# Tuning an antibody against a DsbD N-terminal domain

The target was a protein from Betaproteobacteria annotated as containing the N-terminal domain of DsbD, a thiol:disulfide interchange protein. The binder was an antibody Fv, a paired heavy-chain and light-chain variable domain.

Target sequence: MKRLFTLLVVCCFSQAGANNLSNSNAEAFYRLSGKLIERNKLVLTYNIDHCCYIYKRSLSFNSLVAGAEISNVIFPTALQHKDEFFGDVEVYRGKLVIKMDVEISQAHQKLGALKLAAKHQGCSDEGICFLPEDNILSFSFLPGLD

Starting antibody: VH: EVQLVESGGGLVQPKGSLKLSCAASGFNFEVVYMNWVRQAPGKGLEWVARIRTKDQNYVTYYADSVKDRFTISRDDSQSMLYLQMNNLKTEDTAMYYCVRSGKAYWGQGTSVTVSS VL: DIQMTQSPASLSASVGETVTITCRASGNIRIWLAWFQQKQGKSPQLLVYNTNNLQDGVPSRFSGSGSGTQYSLKINSLQPEDFGSYYCQHYYSDRLTFGGGTKLEIK

Modelled complex:
């Protein structure tokens, strides 16, 4: 995808928080962004290239910060698909929006940052699959005024 | 082992018709995009047509040089790929290959000669 | 449609030499690029897919690289069985195209 989409990802994450440091050609086909709302709701968006799809079963999200917990992950309805790698699977294409709850301890709210590990695996419609990828997203929010 | 075996080639006059077949084995044919590629004598490779899978509504694509004259089709129950060639021209003379997508495998080819 | 410009069209080299063949795409094909080898009188065979992944059974002296619009196939320590024709091909979109080919001949 174009540089414009990369810039949009950075803008959505409040700058240094948008982190696409995973290194692979898969990153260009699966662009992940996120938005932390009111310090308790996280909305993740995968923009999936037209070539490609993500396996629902491959998606997982973990906090990398000891004072933050992820829960209540809500996945949209998936598409049915059959491929040569896993047979009958559930997949996502295009824009995938995933919502979840975040509980951030008072100490971490004071630090103003949250880091998240997001895992995915996908394949091209050409019939070639990528290795599983880990993405690290950083979310900056203003610390509480004391 | 993946095998693709083409057949149906031969000598045909200009404006004639010919139907090529490709028998596939050794992989799950119904979930793989399939292609025809040709090679004129002494020349390079030219993609001819593609057909997607059932999940993708069997959508087809054609090179401009063959569009409206050639029809690609597939029979997933028999693992067969076809190429119906109508209104043939001398420039259609080539070795025709059946090629699967993904990690590509090629058949041995079937020869088509369009000559008066 | 994306055009593939392959160079050189022919190349002479001795056994033991290292050679590089290049392909340039007229538009960004990301990583969706394969290399094929075709020996005289035979069907093409896949060497490299997704830019740099070797097909099973292909010797490690073959390597692919590139991104965006520029791609290369490198053959280290040429062997007698490596002589023949080589083609790049993109599969970024359904309307595929091949490079014009490179004939690799023994010097």
């Amino acid at each position: 995808m174009k540089r414009l989409f990369t810039l949009l990802v950075v803008c959505c994450f409040s700058q240094a928080g948008a982190n696409n440091l995973s290194n692979s050609n898969a990153e260009a086909f699966y662009r992940l962004s996120g938005k932390l709302i009111e310090r308790n709701k996280l909305v993740l968006t995968y923009n999936i290239d037209h070539c490609c799809y993500i396996y629902k079963r491959s998606l997982s999200f973990n906090s990398l910060v000891a004072g933050a917990e992820i829960s209540n992950v809500i996945f949209p309805t998936a598409l049915q698909h059959k491929d040569e790698f896993f047979g009958d699977v559930e997949v996502y294409r295009g824009k995938l929006v995933i919502k979840m709850d975040v509980e951030i301890s008072q100490a971490h709210q004071k630090l103003g940052a949250l880091k998240l590990a997001a895992k995915h695996q996908g394949c091209s419609d050409e019939g070639i699959c990528f290795l599983p990828e880990d993405n690290i997203l950083s979310f900056s929010f203003l610390p509480g005024l004391d | 082992e993946v095998q693709l075996v083409e057949s149906g080639g031969g000598l045909v006059q200009p404006k004639g018709s010919l139907k090529l077949s490709c028998a596939a084995s050794g992989f799950n044919f119904e979930v793989v995009y399939m292609n025809w590629v040709r090679q004129a004598p002494g020349k390079g490779l030219e993609w001819v047509a593609r057909i997607r899978t059932k999940d993708q509504n069997y959508v087809t694509y054609y090179a401009d040089s063959v569009k409206d004259r050639f029809t690609i089709s597939r029979d997933d129950s028999q693992s067969m790929l076809y190429l119906q060639m109508n209104n043939l021209k001398t420039e259609d003379t080539a070795m025709y290959y059946c090629v699967r997508s993904g990690k590509a495998y090629w058949g041995q080819g079937t020869s088509v000669t369009v000559s008066s | 449609d994306i055009q593939m410009t392959q160079s050189p069209a022919s190349l002479s080299a001795s056994v033991g030499e290292t050679v590089t063949i290049t392909c340039r795409a007229s538009g960004n094909i990301r990583i969706w690029l394969a290399w094929f080898q075709q020996k005289q009188g035979k069907s093409p065979q896949l060497l490299v897919y997704n830019t740099n992944n070797l097909q099973d059974g292909v010797p490690s002296r073959f390597s692919g690289s590139g991104s965006g619009t520029q791609y290369s196939l490198k053959i280290n320590s040429l062997q007698p069985e490596d002589f023949g024709s080589y083609y790049c091909q993109h599969y970024y979109s359904d309307r595929l195209t091949f490079g014009g080919g490179t004939k690799l001949e023994i010097k």

The site was a patch of strands and loops rich in acidic residues, including target D49, D83, E84, D125 and E126. It also offered basic K82 and hydrophobic F29, I128 and F130. Numbering here runs sequentially along each chain rather than following an antibody scheme.

All structures and all effects of sequence changes were computed, and none was measured. Each variant was built on, and compared with, the best design at that point, called the parent.

## 1. Heavy-chain V31->R

Heavy-chain V31, in CDR-H1, rested against target K82, D83 and E84. With arginine in its place, the target was predicted to be held far more weakly, and the parent was kept.

The variant had no reliable bound arrangement, so its contacts could not be read. Arginine might seem a natural partner for two acids, but it is much longer than valine and would also lie near K82. Crowding or charge repulsion could have been responsible.

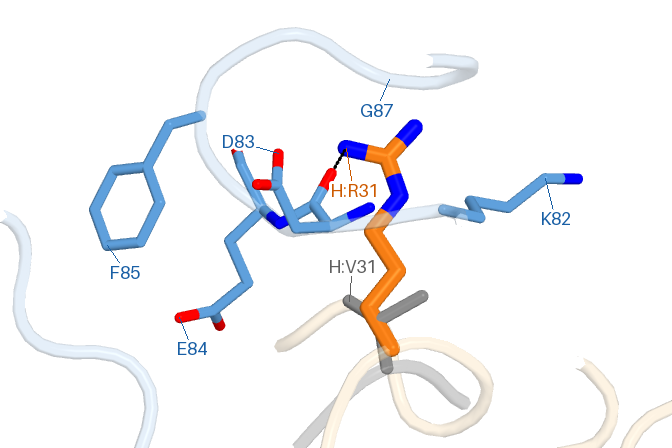
Heavy-chain V31->R near target K82, D83 and E84, with the old side chain in gray, the new one in orange and target residues in blue. The close-ups each come from a single predicted structure, whose polar contacts are dashed; the discussion ignores those that don't recur across predictions.

## 2. Light-chain N50->M + L96->Y

Light-chain N50, in CDR-L2, lay against target I128, while L96, in CDR-L3, had no consistent contact. Predicted affinity improved with the pair, and this variant became the parent.

M50 still touched I128, and Y96 now packed against target E126 and hydrogen-bonded to it. Light-chain W32 also reached E126. Methionine plausibly suited a hydrophobic neighbor, and tyrosine offered extra reach and a hydroxyl, but this comparison alone could not divide the credit.

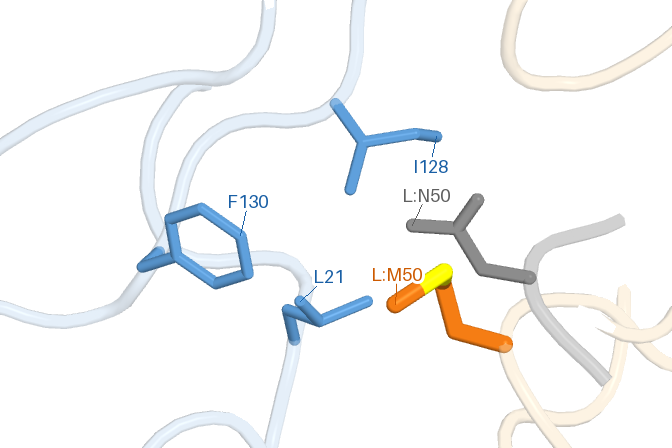
Light-chain N50->M beside target L21, I128 and F130.

## 3. Heavy-chain V32->F

Heavy-chain V32, in CDR-H1, only grazed target E84. Applied to the parent, phenylalanine disfavored binding in the prediction, so valine stayed.

F32 did pack against E84, but more contact is not automatically better. An aromatic ring may have shielded the carboxylate from water without giving it a good polar partner.

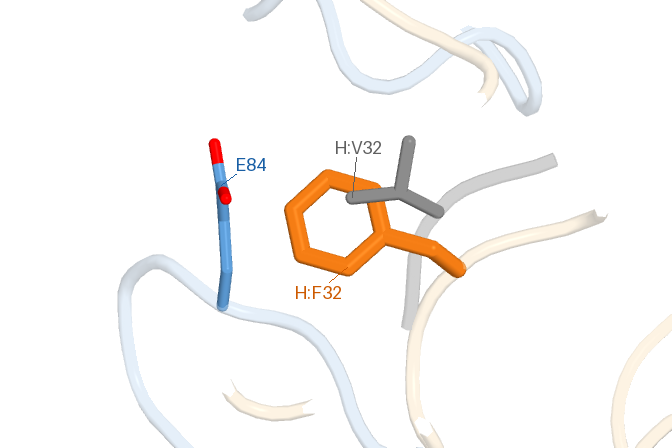
Heavy-chain V32->F next to target E84.

## 4. Heavy-chain G102->Y

Heavy-chain G102, in CDR-H3, made a backbone-to-backbone hydrogen bond with target E126. With tyrosine there, the expected hold on the target was much weaker, and the substitution was dropped.

No convincing complex emerged. Glycine allows two backbones to approach closely and can adopt angles that other residues resist. Tyrosine probably lacked room or distorted the loop.

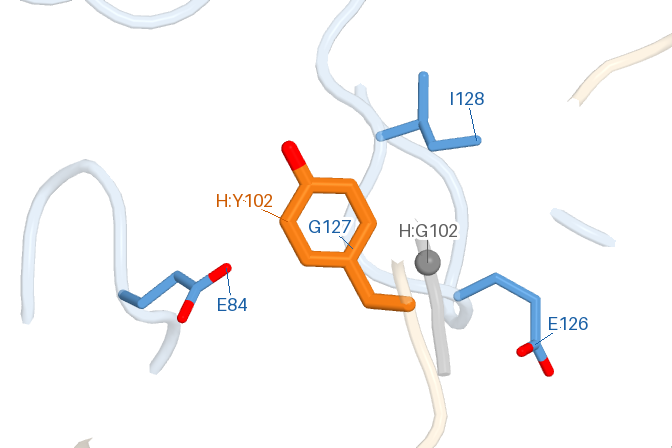
Heavy-chain G102->Y among target E84, E126, G127 and I128.

## 5. Light-chain M50->N

Light-chain M50 packed against target I128, and this substitution restored the starting asparagine while leaving Y96 in place. Computed affinity fell below the parent's, so methionine was retained.

N50 still touched I128, but light-chain W32 lost its contact with target E126. This comparison isolated position 50 and showed that methionine contributed in its own right. Its flexible, nonpolar side chain likely matched isoleucine better than an amide did, and may have helped seat W32.

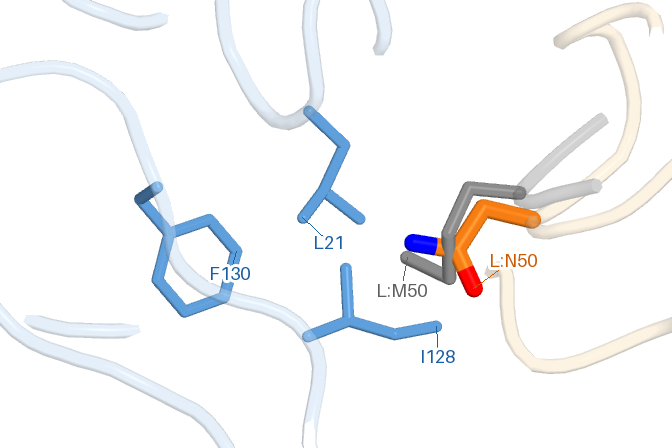
Light-chain M50->N beside target L21, I128 and F130.

## 6. Heavy-chain Y33->L

Heavy-chain Y33, in CDR-H1, sat against target D125. Changing it to leucine favored binding in the model, and the variant became the new parent.

L33 kept that contact, and the gains appeared elsewhere. Heavy-chain R52 formed a salt bridge with D125, heavy-chain Q56 hydrogen-bonded to the same aspartate, and light-chain Y92 hydrogen-bonded to target D49. Removing the bulky ring probably let better polar partners reach D125.

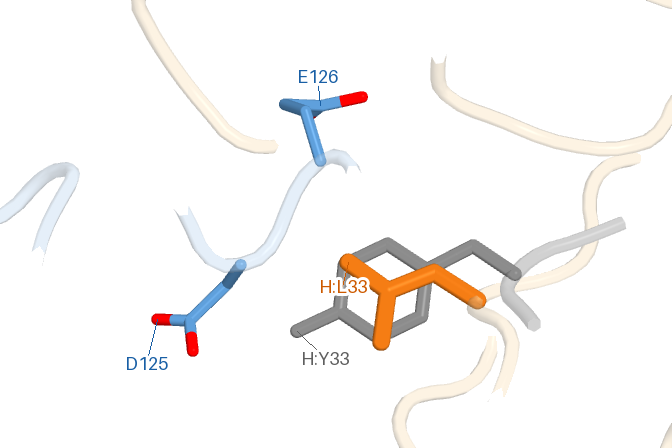
Heavy-chain Y33->L near target D125 and E126.

## 7. Light-chain R30->Y + Y92->Q

Light-chain R30, in CDR-L1, formed salt bridges with target E27 and D49 and packed against E27 and F29. Y92, in CDR-L3, hydrogen-bonded to D49 and lay against both D49 and H50. With both replaced, the target was predicted to be held far more loosely, and the parent stood.

Y30 touched only F29, and Q92 merely brushed H50. The antibody shifted, light-chain I31 left target E27, and W32 left target C51 and E126. Stripping D49 of both partners was a likely cause, though neither substitution could be blamed alone.

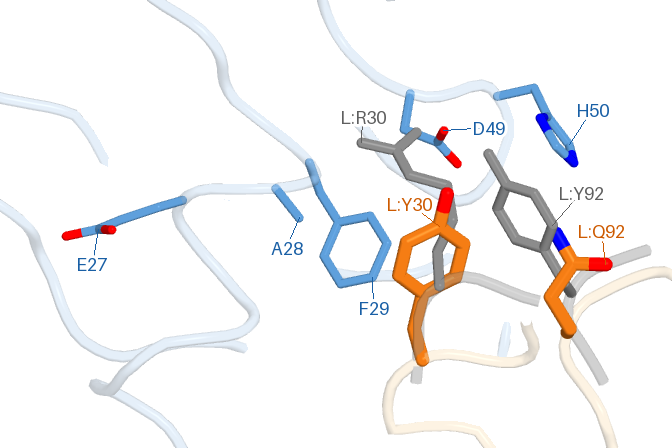
Light-chain R30->Y + Y92->Q near target E27, F29, D49 and H50.

## 8. Heavy-chain R52->S

Heavy-chain R52, in CDR-H2, made a salt bridge with target D125. Predicted affinity dropped sharply with serine, so arginine stayed.

S52, short and uncharged, made no lasting contact. Heavy-chain L33 picked up target E126, but heavy-chain R50 lost its salt bridge to that residue, and light-chain Y92 let go of target D49. R52 therefore seemed to steady a wider network as well as pairing with one acid.

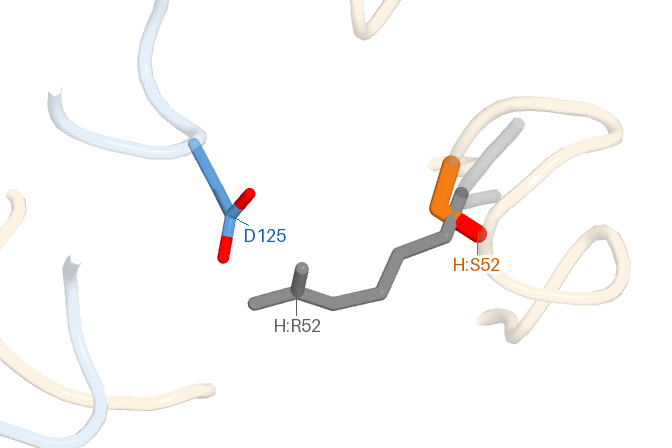
Heavy-chain R52->S next to target D125.

## 9. Light-chain N52->L

Light-chain N52, in CDR-L2, had no regular contact with the target. Leucine was binding-neutral in the prediction, and the parent was unchanged.

L52 found no partner either. With neither side chain engaged, the switch from polar to hydrophobic presumably had little to act on.

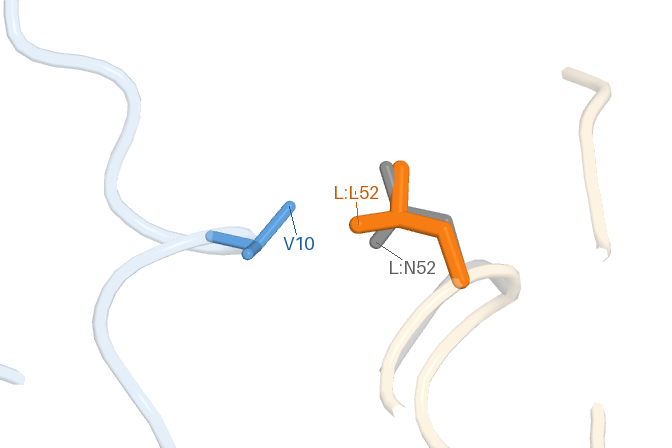
Light-chain N52->L with target V10, the old binder overlaid on the new pose.

## 10. Heavy-chain D55->R + light-chain M50->V

Heavy-chain D55, in CDR-H2, packed against target H81 and hydrogen-bonded to both H81 and the backbone of K82. Light-chain M50 rested on target I128. With this pair, the modelled grip on the target was far weaker, and neither substitution was carried forward.

R55 touched H81 but made neither hydrogen bond. V50 contacted target L21 and I128, and light-chain Y92 gained a backbone hydrogen bond with target H50. However, light-chain I31, W32 and Y49 lost their contacts with target E27, E126 and I128, respectively. Either swapping a hydrogen-bond acceptor for a donor or shortening methionine could have driven the loss.

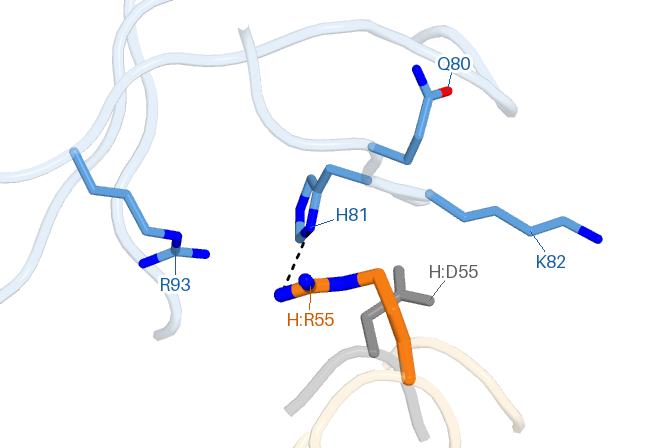
Heavy-chain D55->R near target Q80, H81, K82 and R93.

## 11. Heavy-chain N28->K

Heavy-chain N28, in CDR-H1, made only glancing contact with target E84. Predicted affinity stayed about level with lysine, and the parent was kept.

K28 made no persistent contact, despite the nearby acid. Heavy-chain E30 also lost its salt bridge with target K82, suggesting that this pairing contributed little.

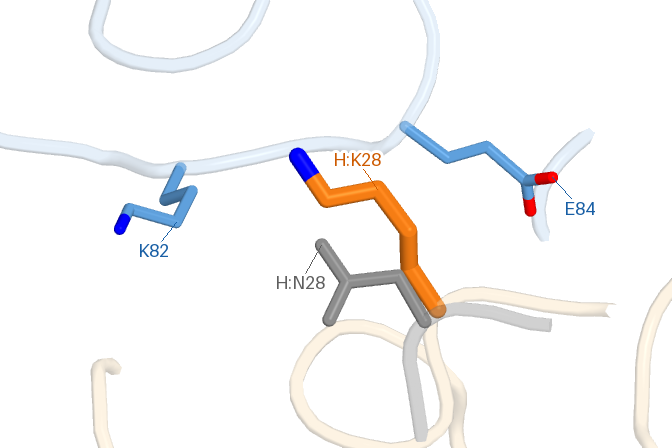
Heavy-chain N28->K near target K82 and E84.

## 12. Light-chain Y49->I + Y92->L

Light-chain Y49, a framework residue, packed against target I128, while Y92 engaged target D49 and H50. Together, the substitutions disfavored binding in the model and were set aside.

I49 still touched I128, and light-chain Y91 joined it there, but L92 had no stable contact. The antibody moved, and heavy-chain D55 stopped packing against target H81. Leucine could not replace tyrosine's hydrogen bond to D49, which may explain the decline, although position 49 could also have contributed.

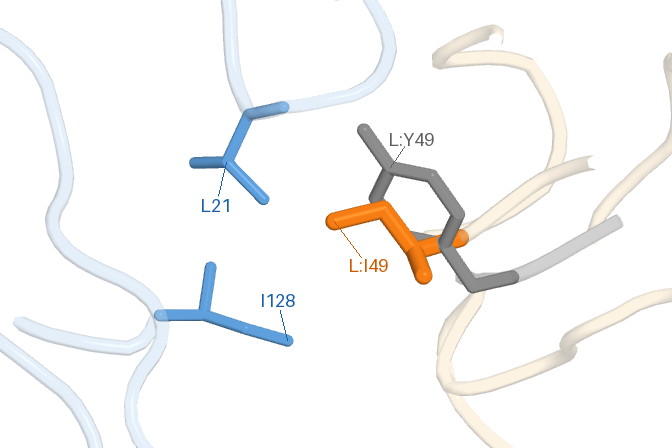
Light-chain Y49->I beside target L21 and I128.

## 13. Light-chain Y96->W

Light-chain Y96 packed against target E126 and hydrogen-bonded to it. With tryptophan, the target was expected to be held about as tightly, so tyrosine remained.

W96 only skimmed E126, and the hydrogen bond was gone. That bond appeared dispensable, perhaps because E126 had other partners.

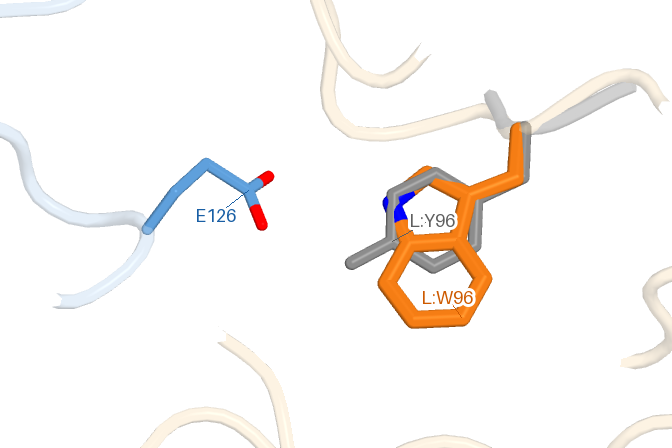
Light-chain Y96->W next to target E126.

## 14. Heavy-chain F27->T + light-chain N53->L

Heavy-chain F27, in CDR-H1, lightly touched target E84, and light-chain N53, in CDR-L2, had no consistent contact. Computed affinity was essentially retained, and the parent stayed in place.

Neither new side chain settled on the target. The antibody shifted and light-chain Y96 lost its hydrogen bond to target E126, again suggesting that this bond was optional.

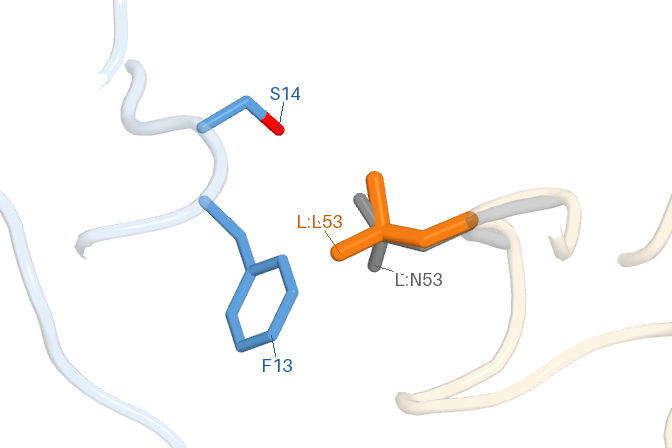
Light-chain N53->L with target F13 and S14, the old binder overlaid on the new pose.

## The resulting design

The best design was variant 6, carrying heavy-chain Y33->L and light-chain N50->M + L96->Y. It was predicted to bind far better than the starting antibody, with a confidently modelled interface.

Final antibody: VH: EVQLVESGGGLVQPKGSLKLSCAASGFNFEVVLMNWVRQAPGKGLEWVARIRTKDQNYVTYYADSVKDRFTISRDDSQSMLYLQMNNLKTEDTAMYYCVRSGKAYWGQGTSVTVSS VL: DIQMTQSPASLSASVGETVTITCRASGNIRIWLAWFQQKQGKSPQLLVYMTNNLQDGVPSRFSGSGSGTQYSLKINSLQPEDFGSYYCQHYYSDRYTFGGGTKLEIK

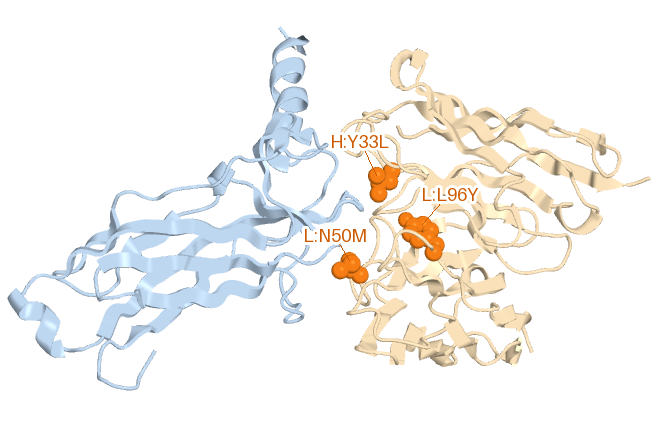
The whole final complex, with the target in pale blue, the binder in pale orange and side chains that differ from the start as orange spheres.

## What this target wants

The predictions favored well-placed polar partners for the target's acids. At D125, that meant arginine at heavy-chain 52, supported by Q56, with leucine preferred over tyrosine at heavy-chain 33. Target E126 paired with heavy-chain R50 and the backbone of G102.

The models also favored keeping light-chain R30 and Y92 at target D49, and heavy-chain D55 at target H81 and K82, though these were only changed in paired substitutions. Target I128 was best served by methionine at light-chain 50. Nearby, light-chain W32 spread its ring across target F29, I128 and F130, but was never varied. Light-chain 96 accepted either tyrosine or tryptophan.

The predictions argued against bulky side chains at heavy-chain 31, 32 and 102, and against taking partners away from target D125 or D49. They gave no general reward for positive charge, which suited this acidic site where it could reach a carboxylate without apparent crowding.